The target was PncC, the nicotinamide-nucleotide amidohydrolase of Shigella flexneri. The site combined a helical surface with neighbouring strands and loops, and was engaged by a 67-residue minibinder. All structures and binding outcomes were computational predictions, not experimental measurements.

Target sequence: MTDSELMQLSEQVGQALKARGATVTTAESCTGGWVAKVITDIAGSSAWFERGFVTYSNEAKAQMIGVREETLAQHGAVSEPVVVEMAIGALKAARADYAVSISGIAGPDGGSEEKPVGTVWFAFATARGEGITWRECFSGDRDAVRRQATAYALQTLWQQFLQNT

Starting binder sequence: PETDAEQVRRFLARAEERARRAGGEGSPELRYLLIIYAAYAHHYPELEEEILRRKREFLRAFRAANR

A model of the two together, with the target as the first chain:
Amino acid sequence: MTDSELMQLSEQVGQALKARGATVTTAESCTGGWVAKVITDIAGSSAWFERGFVTYSNEAKAQMIGVREETLAQHGAVSEPVVVEMAIGALKAARADYAVSISGIAGPDGGSEEKPVGTVWFAFATARGEGITWRECFSGDRDAVRRQATAYALQTLWQQFLQNT
Amino acid sequence: PETDAEQVRRFLARAEERARRAGGEGSPELRYLLIIYAAYAHHYPELEEEILRRKREFLRAFRAANR
Repeated sequence: MTDSELMQLSEQVGQALKARGATVTTAESCTGGWVAKVITDIAGSSAWFERGFVTYSNEAKAQMIGVREETLAQHGAVSEPVVVEMAIGALKAARADYAVSISGIAGPDGGSEEKPVGTVWFAFATARGEGITWRECFSGDRDAVRRQATAYALQTLWQQFLQNT
Repeated sequence: PETDAEQVRRFLARAEERARRAGGEGSPELRYLLIIYAAYAHHYPELEEEILRRKREFLRAFRAANR
């Protein structure tokens, strides 16, 4: 997805959030703040995005948004249980209506047979108690993996939670 | 405004209902529910005992219904 397409998607997400009087937060690891950057590219986005969390280390996940150290030790940072705890923790910390969490292996190193480079887990949680999780394995270099993960987070938020308003 | 305890109970009730409707021990809905029991017990330590009791009661009834 191009930068122009990301900006169009971000505008769609923002308009839907504004129409609902709702806010979104983010808990980003491998994307490094790119989701928050794309959200804030839209003028007026402070109305629906007050804060995001860049939890780039396991310590940051635990200290900033309350991910359990036991969950990190048992499952690793790139896992369904961890991204669920990230999303719920971010939702609570931000007092937001929507949260998206992203944890993955952008590369070029850090992959394994079970979790190859390009593996990214997502969780989405809402103040209404809705939630989904998803796992993808994106292709390309580190920048391509991070860009695709950013696009996927926003596209899924739009399609699964916001599109029908 | 809704208290934290009321919000957590509402979230758990919705997830429990989805898991009941899905019905299988391997359903994505049940997996999600088990994860959020743990997450909410961690994020809301004052509710931990209530959440763990709720989890035990749900699983007892769920297993009886899916034998």

In the starting model, Phe11 and Arg14 of binder helix 1 met the target loop spanning Ala127 to Gly131. Binder helix 2 ran across target Glu80, Val84 and Ile88, and binder His42, His43 and Tyr44 lay near target Gly66, Arg68 and Lys92. Each step made one replacement in the best design so far, and only improvements were carried forward.

## Step 1: p.His43Arg

For binding to the target, p.His43Arg was predicted to be harmful. At the end of helix 2, histidine had rested against target Gly66 and Gly89, with a backbone hydrogen bond to target Lys92. The arginine variant could not be placed reliably, perhaps because its long, charged side chain did not suit this close approach.

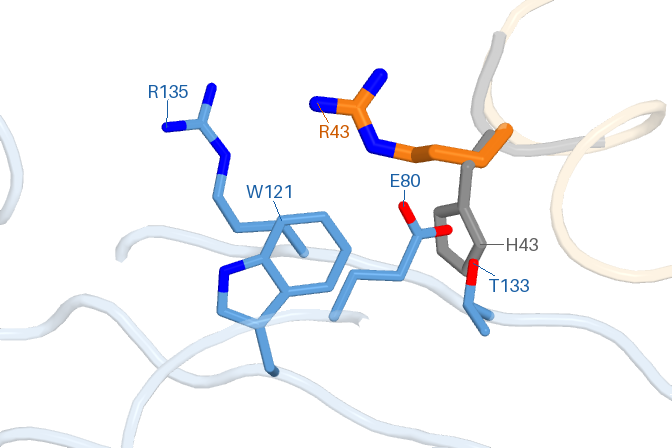
Replacement p.His43Arg, with the old side chain in gray, the new one in orange, and target Glu80, Trp121, Thr133 and Arg135 in blue. The close-ups each come from a single predicted structure, whose polar contacts are dashed; the text goes by what most predictions agree on, which may be fewer bonds.

## Step 2: p.Ile36Phe

With p.Ile36Phe, predicted binding improved, and the replacement was kept. In helix 2, isoleucine had contacted target Ile88, whereas phenylalanine reached target Val84 and Gly131, suggesting that the larger ring bridged the helical surface and the loop. Binder His43 also gained hydrogen bonds to the backbone of target Glu85 and Gly89.

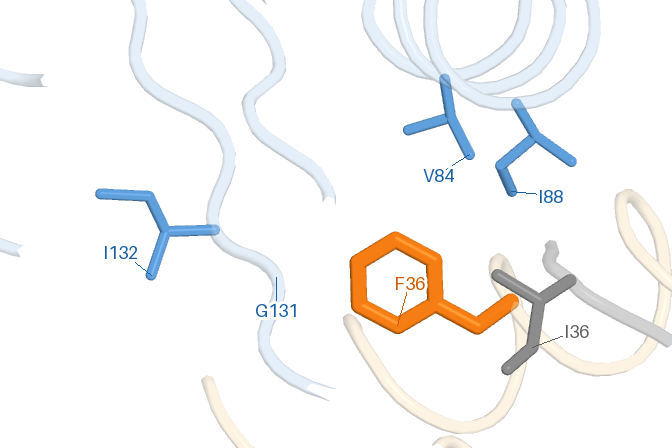
Replacement p.Ile36Phe with target Val84, Ile88, Gly131 and Ile132.

## Step 3: p.Arg18Phe

The p.Arg18Phe variant's computed affinity decreased. This helix 1 arginine had made no persistent target contact, while phenylalanine lay against target Glu130. Exchanging a positive charge for a nonpolar ring beside an acidic residue was probably a poor trade.

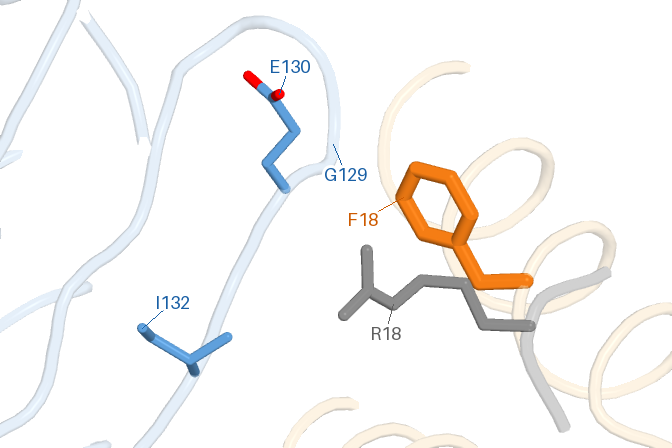
Replacement p.Arg18Phe with target Gly129, Glu130 and Ile132.

## Step 4: p.Ala15His

The effect of p.Ala15His was to reduce modelled target engagement. In helix 1, alanine had only grazed target Gly129; histidine hydrogen-bonded to that residue's backbone and contacted target Gly131. These gains may not have repaid the cost of burying a polar ring, and binder Tyr32 lost its hydrogen bond to the backbone of target Thr133.

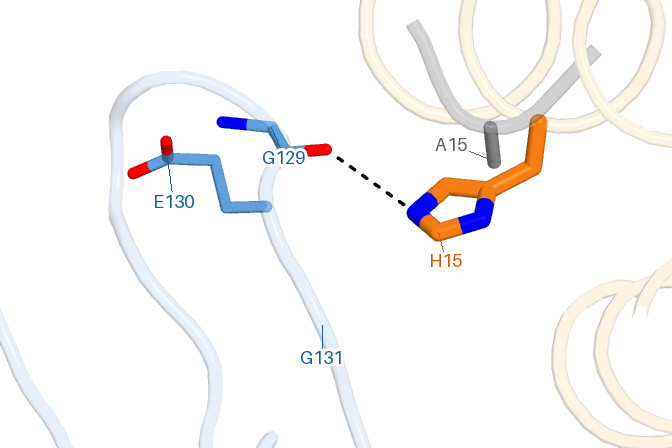
Replacement p.Ala15His with target Gly129, Glu130 and Gly131.

## Step 5: p.Ile35Ala

The binder bearing p.Ile35Ala was predicted to engage the target more tightly and became the best design so far. Isoleucine in helix 2 had touched target Glu80 and Val84, and alanine retained only Val84. However, binder Ala39 gained contacts with target Val84 and Glu85, suggesting that less bulk let the helix settle closer.

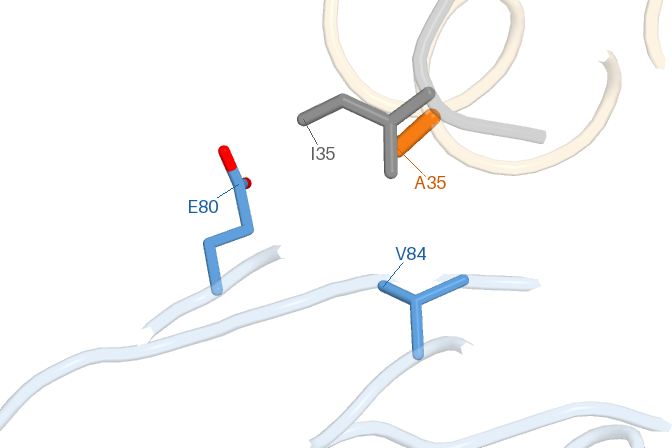
Replacement p.Ile35Ala with target Glu80 and Val84.

## Step 6: p.Phe11Val

For predicted binding, p.Phe11Val was beneficial, and it was carried forward. The helix 1 phenylalanine had contacted target Gly129 and Glu130; valine kept Gly129, while binder Phe36 picked up Glu130. A compact side chain may have fitted the loop better, although binder His42 lost its hydrogen bond to the backbone of target Gly66.

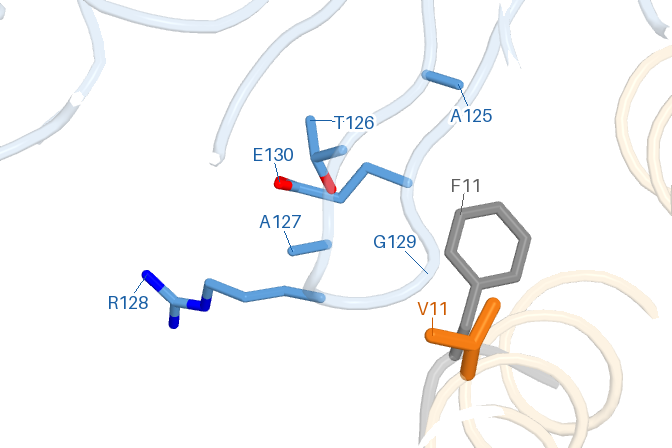
Replacement p.Phe11Val with target residues Ala125 to Glu130.

## Step 7: p.Ala35Phe

With p.Ala35Phe, modelled binding deteriorated. The ring added target Glu80 and Pro81 to alanine's contact with Val84, but binder Ala39 lost its packing against target Val84 and Glu85. As with isoleucine, bulk here appeared to hold the next helical turn away from the surface.

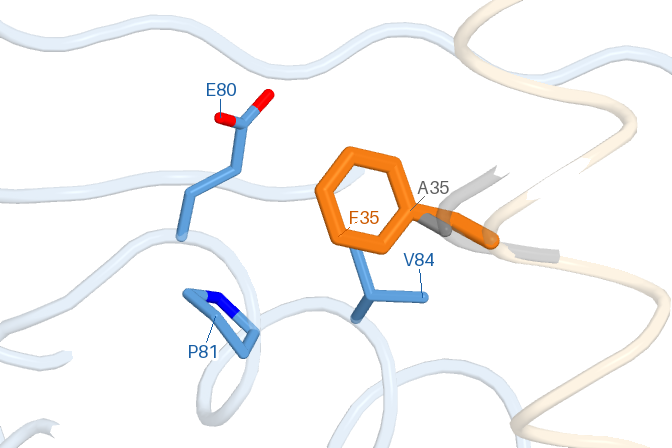
Replacement p.Ala35Phe with target Glu80, Pro81 and Val84.

## Step 8: p.Ala15Leu

The p.Ala15Leu variant's predicted affinity increased, and leucine was retained. Where alanine had scarcely reached target Gly129, leucine packed against both Gly129 and Glu130, plausibly filling space without burying polar atoms as histidine would. Binder Asp4 also formed a salt bridge with target Arg95, and binder His42 regained its hydrogen bond to target Gly66.

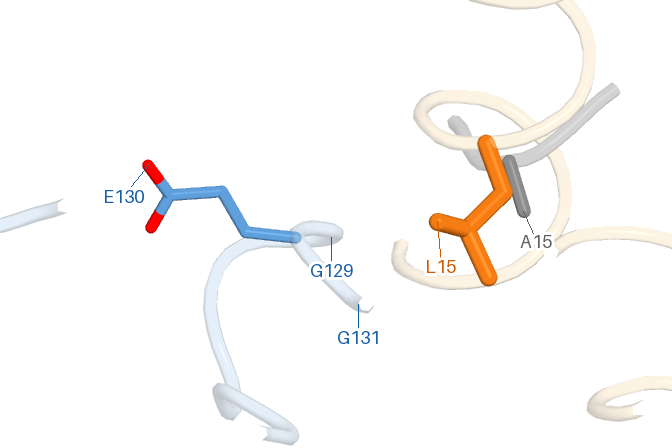
Replacement p.Ala15Leu with target Gly129, Glu130 and Gly131.

## Step 9: p.Val11Leu

Relative to the best design so far, p.Val11Leu reduced computed target engagement. Leucine added target Arg128 to valine's contacts with Ala127 and Gly129. Meanwhile, binder Leu15 lost target Gly129 and Glu130, and binder Asp4 lost its salt bridge. A larger residue at position 11 seemed to compromise the packing one turn away.

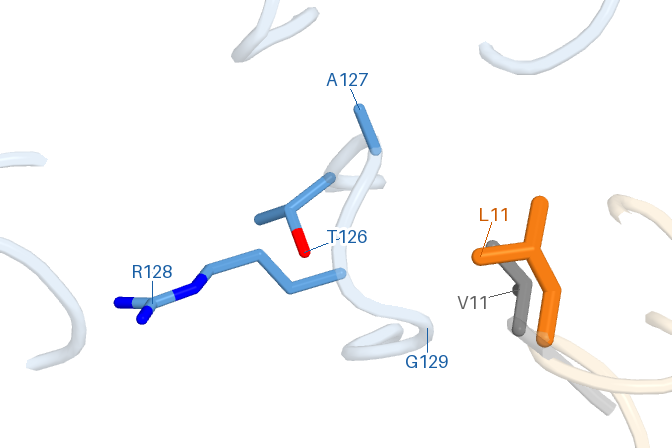
Replacement p.Val11Leu with target residues Thr126 to Gly129.

## Step 10: p.His42Tyr

The binder bearing p.His42Tyr was expected to bind less tightly. Late in helix 2, histidine had hydrogen-bonded to the backbone of target Gly66 and contacted Arg68 and Glu85. Tyrosine kept these interactions, adding packing against target Gly66 and Val67 and a hydrogen bond to the Arg68 backbone. The local contacts did not explain the decline, though binder Asp4 lost its salt bridge.

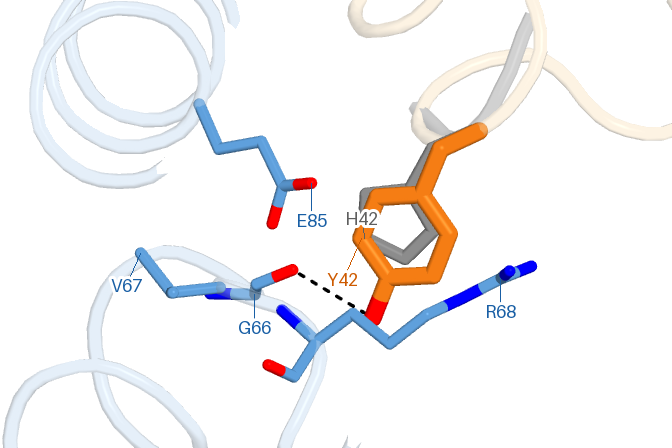
Replacement p.His42Tyr with target Gly66, Val67, Arg68 and Glu85.

## Step 11: p.Arg31Tyr

For predicted binding, p.Arg31Tyr was essentially inconsequential, so arginine stayed. Early in helix 2, it had only brushed target Glu80 in the preceding model, and tyrosine found no lasting partner. There was apparently little to lose here. Binder Asp4 again lost its salt bridge, suggesting that this interaction was not decisive.

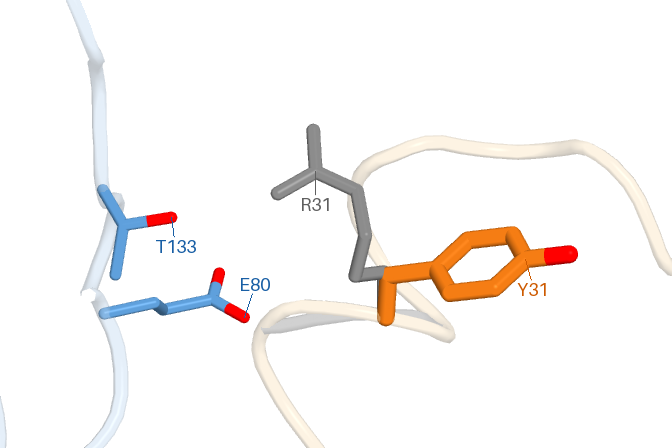
Replacement p.Arg31Tyr with target Glu80 and Thr133.

## Step 12: p.Tyr44Asp

With p.Tyr44Asp, predicted binding deteriorated sharply. In the loop after helix 2, tyrosine had lain against target Lys92. Aspartate formed a salt bridge with that lysine, but the binder shifted and its helix 1 contacts were rearranged. An exposed charge pair was probably a poor substitute for a ring packed along the lysine side chain.

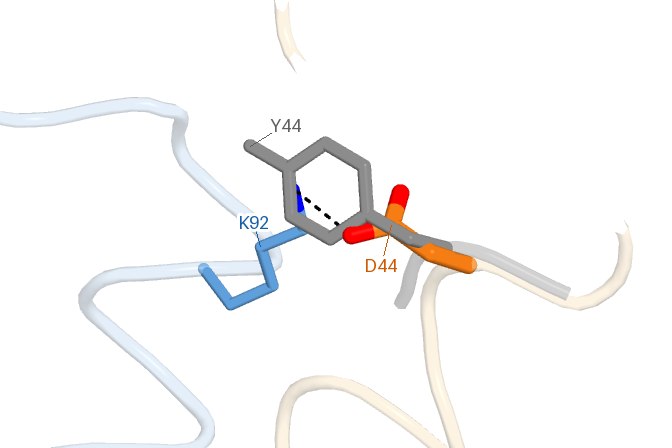
Replacement p.Tyr44Asp with target Lys92, the old binder superposed on the new pose.

## Step 13: p.Tyr32Ser

The p.Tyr32Ser variant's computed affinity increased, making it the best design so far. The helix 2 tyrosine had contacted target Gly131, Ile132 and Thr133, whereas serine only skimmed target Glu80 and Thr133. Removing the ring may have let helix 1 reseat: binder Gln7 and Arg14 gained interactions with target Ala127, and binder Leu15 reached target Gly131.

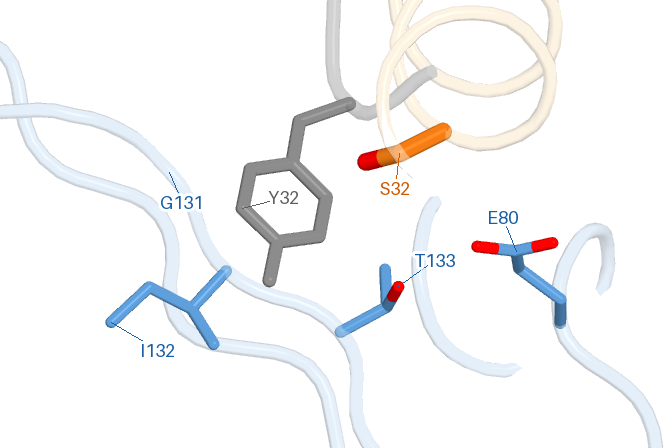
Replacement p.Tyr32Ser with target Glu80, Gly131, Ile132 and Thr133.

## Step 14: p.Ala39Gly

After p.Ala39Gly, modelled engagement was comparable to that of the best design so far, and alanine remained. In helix 2, alanine had packed against target Val84 and Glu85; glycine made only marginal contact with these and Ile88. Gains elsewhere, including a hydrogen bond from binder Ser32 to target Thr133, may have offset the missing methyl group.

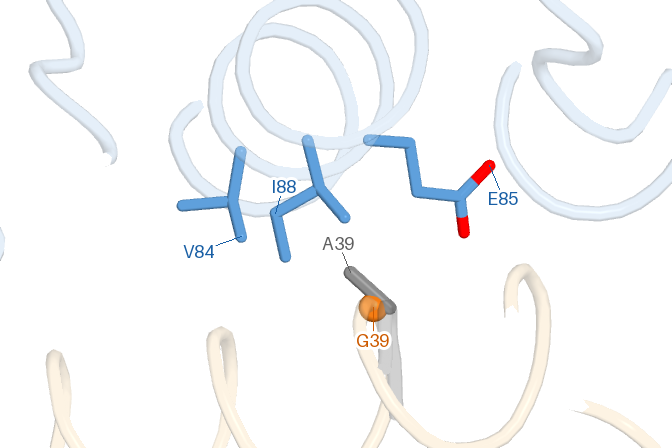
Replacement p.Ala39Gly with target Val84, Glu85 and Ile88.

## Step 15: p.Leu30Glu

The binder bearing p.Leu30Glu was predicted to bind about as tightly as before and was not carried forward. Neither side chain at this helix 2 position made sustained contact with the target, which probably explained why the added charge was tolerated.

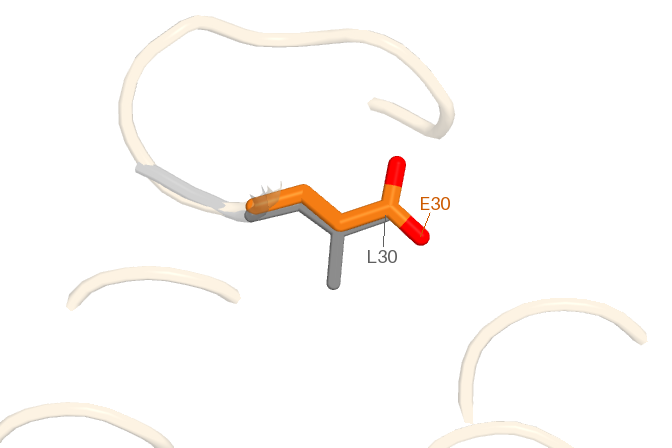
Replacement p.Leu30Glu, with no target residue near enough to be drawn.

## Step 16: p.Ser32Phe

For binding to the target, p.Ser32Phe was predicted to be very harmful. Unlike the lightly touching serine, phenylalanine pressed against target Val84, Ile88, Gly131 and Ile132, much of the surface used by binder Phe36. The binder moved, and its Gln7, Arg10 and Val11 lost interactions with target Ala127, consistent with crowding by the new ring.

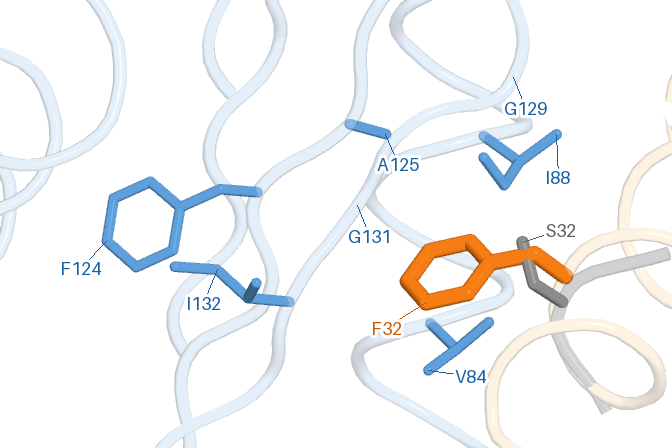
Replacement p.Ser32Phe with target Val84, Ile88, Gly131 and Ile132, the old binder superposed on the new pose.

## Step 17: p.Leu15Gln

With p.Leu15Gln, computed binding weakened slightly. Glutamine kept leucine's contact with target Gly131, hydrogen-bonded to its backbone and touched target Glu130, but binder Arg21 lost its salt bridge to Glu130. As with histidine, the new hydrogen bond may not have fully compensated for removing a polar group from water.

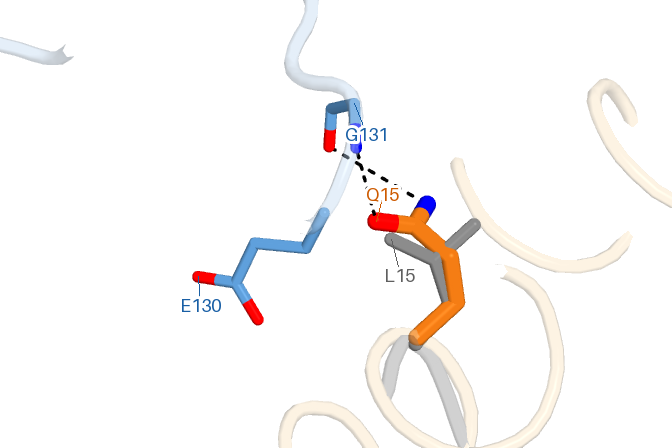
Replacement p.Leu15Gln with target Glu130 and Gly131.

## Step 18: p.Ala39Trp

The p.Ala39Trp variant's predicted affinity decreased greatly. Alanine had sat directly against target Val84 and Glu85, and with tryptophan no dependable binding arrangement emerged. A space that accepted alanine or glycine most likely had no room for an indole ring.

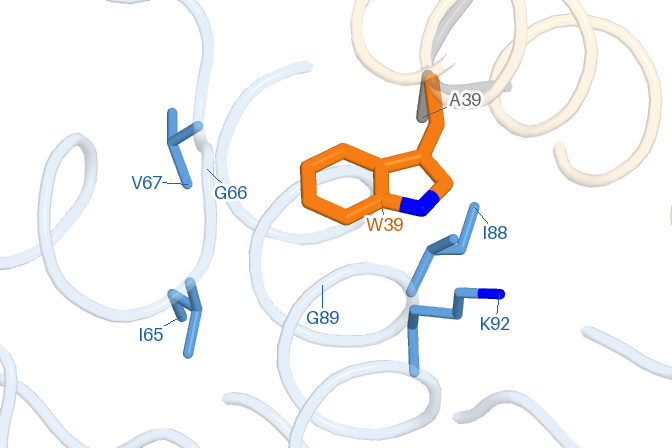
Replacement p.Ala39Trp with target Ile65, Gly66, Ile88 and Lys92, the old binder superposed on the new pose.

## Final design and interface preferences

The best design overall came from step 13 and carried p.Phe11Val, p.Ala15Leu, p.Tyr32Ser, p.Ile35Ala and p.Ile36Phe. Its predicted binding was far better than that of the starting design.

Final binder sequence: PETDAEQVRRVLARLEERARRAGGEGSPELRSLLAFYAAYAHHYPELEEEILRRKREFLRAFRAANR

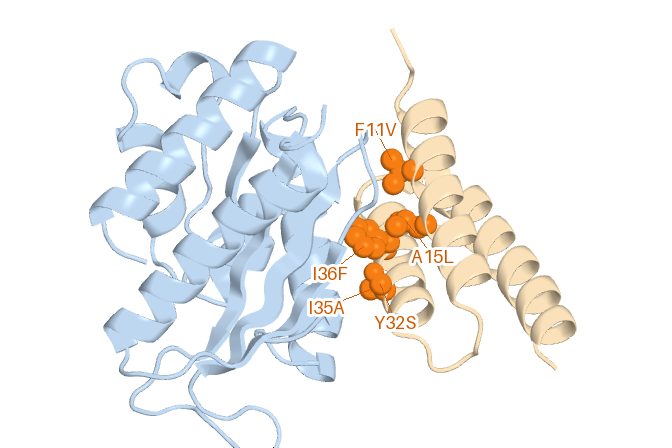
The final complex, with the target in pale blue, the binder in pale orange and side chains differing from the start as orange spheres.

In helix 2, the predictions favoured an aromatic anchor surrounded by small residues. Binder Phe36 spanned target Val84, Ile88, Gly131 and Thr133, flanked by serine at 32, alanine at 35 and alanine or glycine at 39; binder Tyr40, never varied, also contacted target Ile88. Farther along, the models preferred binder His42 beside target Gly66 and Arg68, binder His43 against the backbone of target Glu85 and Gly89, and the ring of binder Tyr44 on target Lys92.

In helix 1, the predictions favoured compact valine at 11 and nonpolar leucine at 15 against the target loop. Binder Arg10 and Arg14 hydrogen-bonded to the backbone of target Ala127, while binder Arg18 and Arg21 paired with target Glu130. The models disfavoured bulk at binder positions 11, 32, 35 and 39, polar residues at 15, phenylalanine at 18, larger substitutes for the two histidines, and aspartate at 44. Extra contacts at a single residue often accompanied weaker predicted binding, particularly when neighbouring residues lost theirs.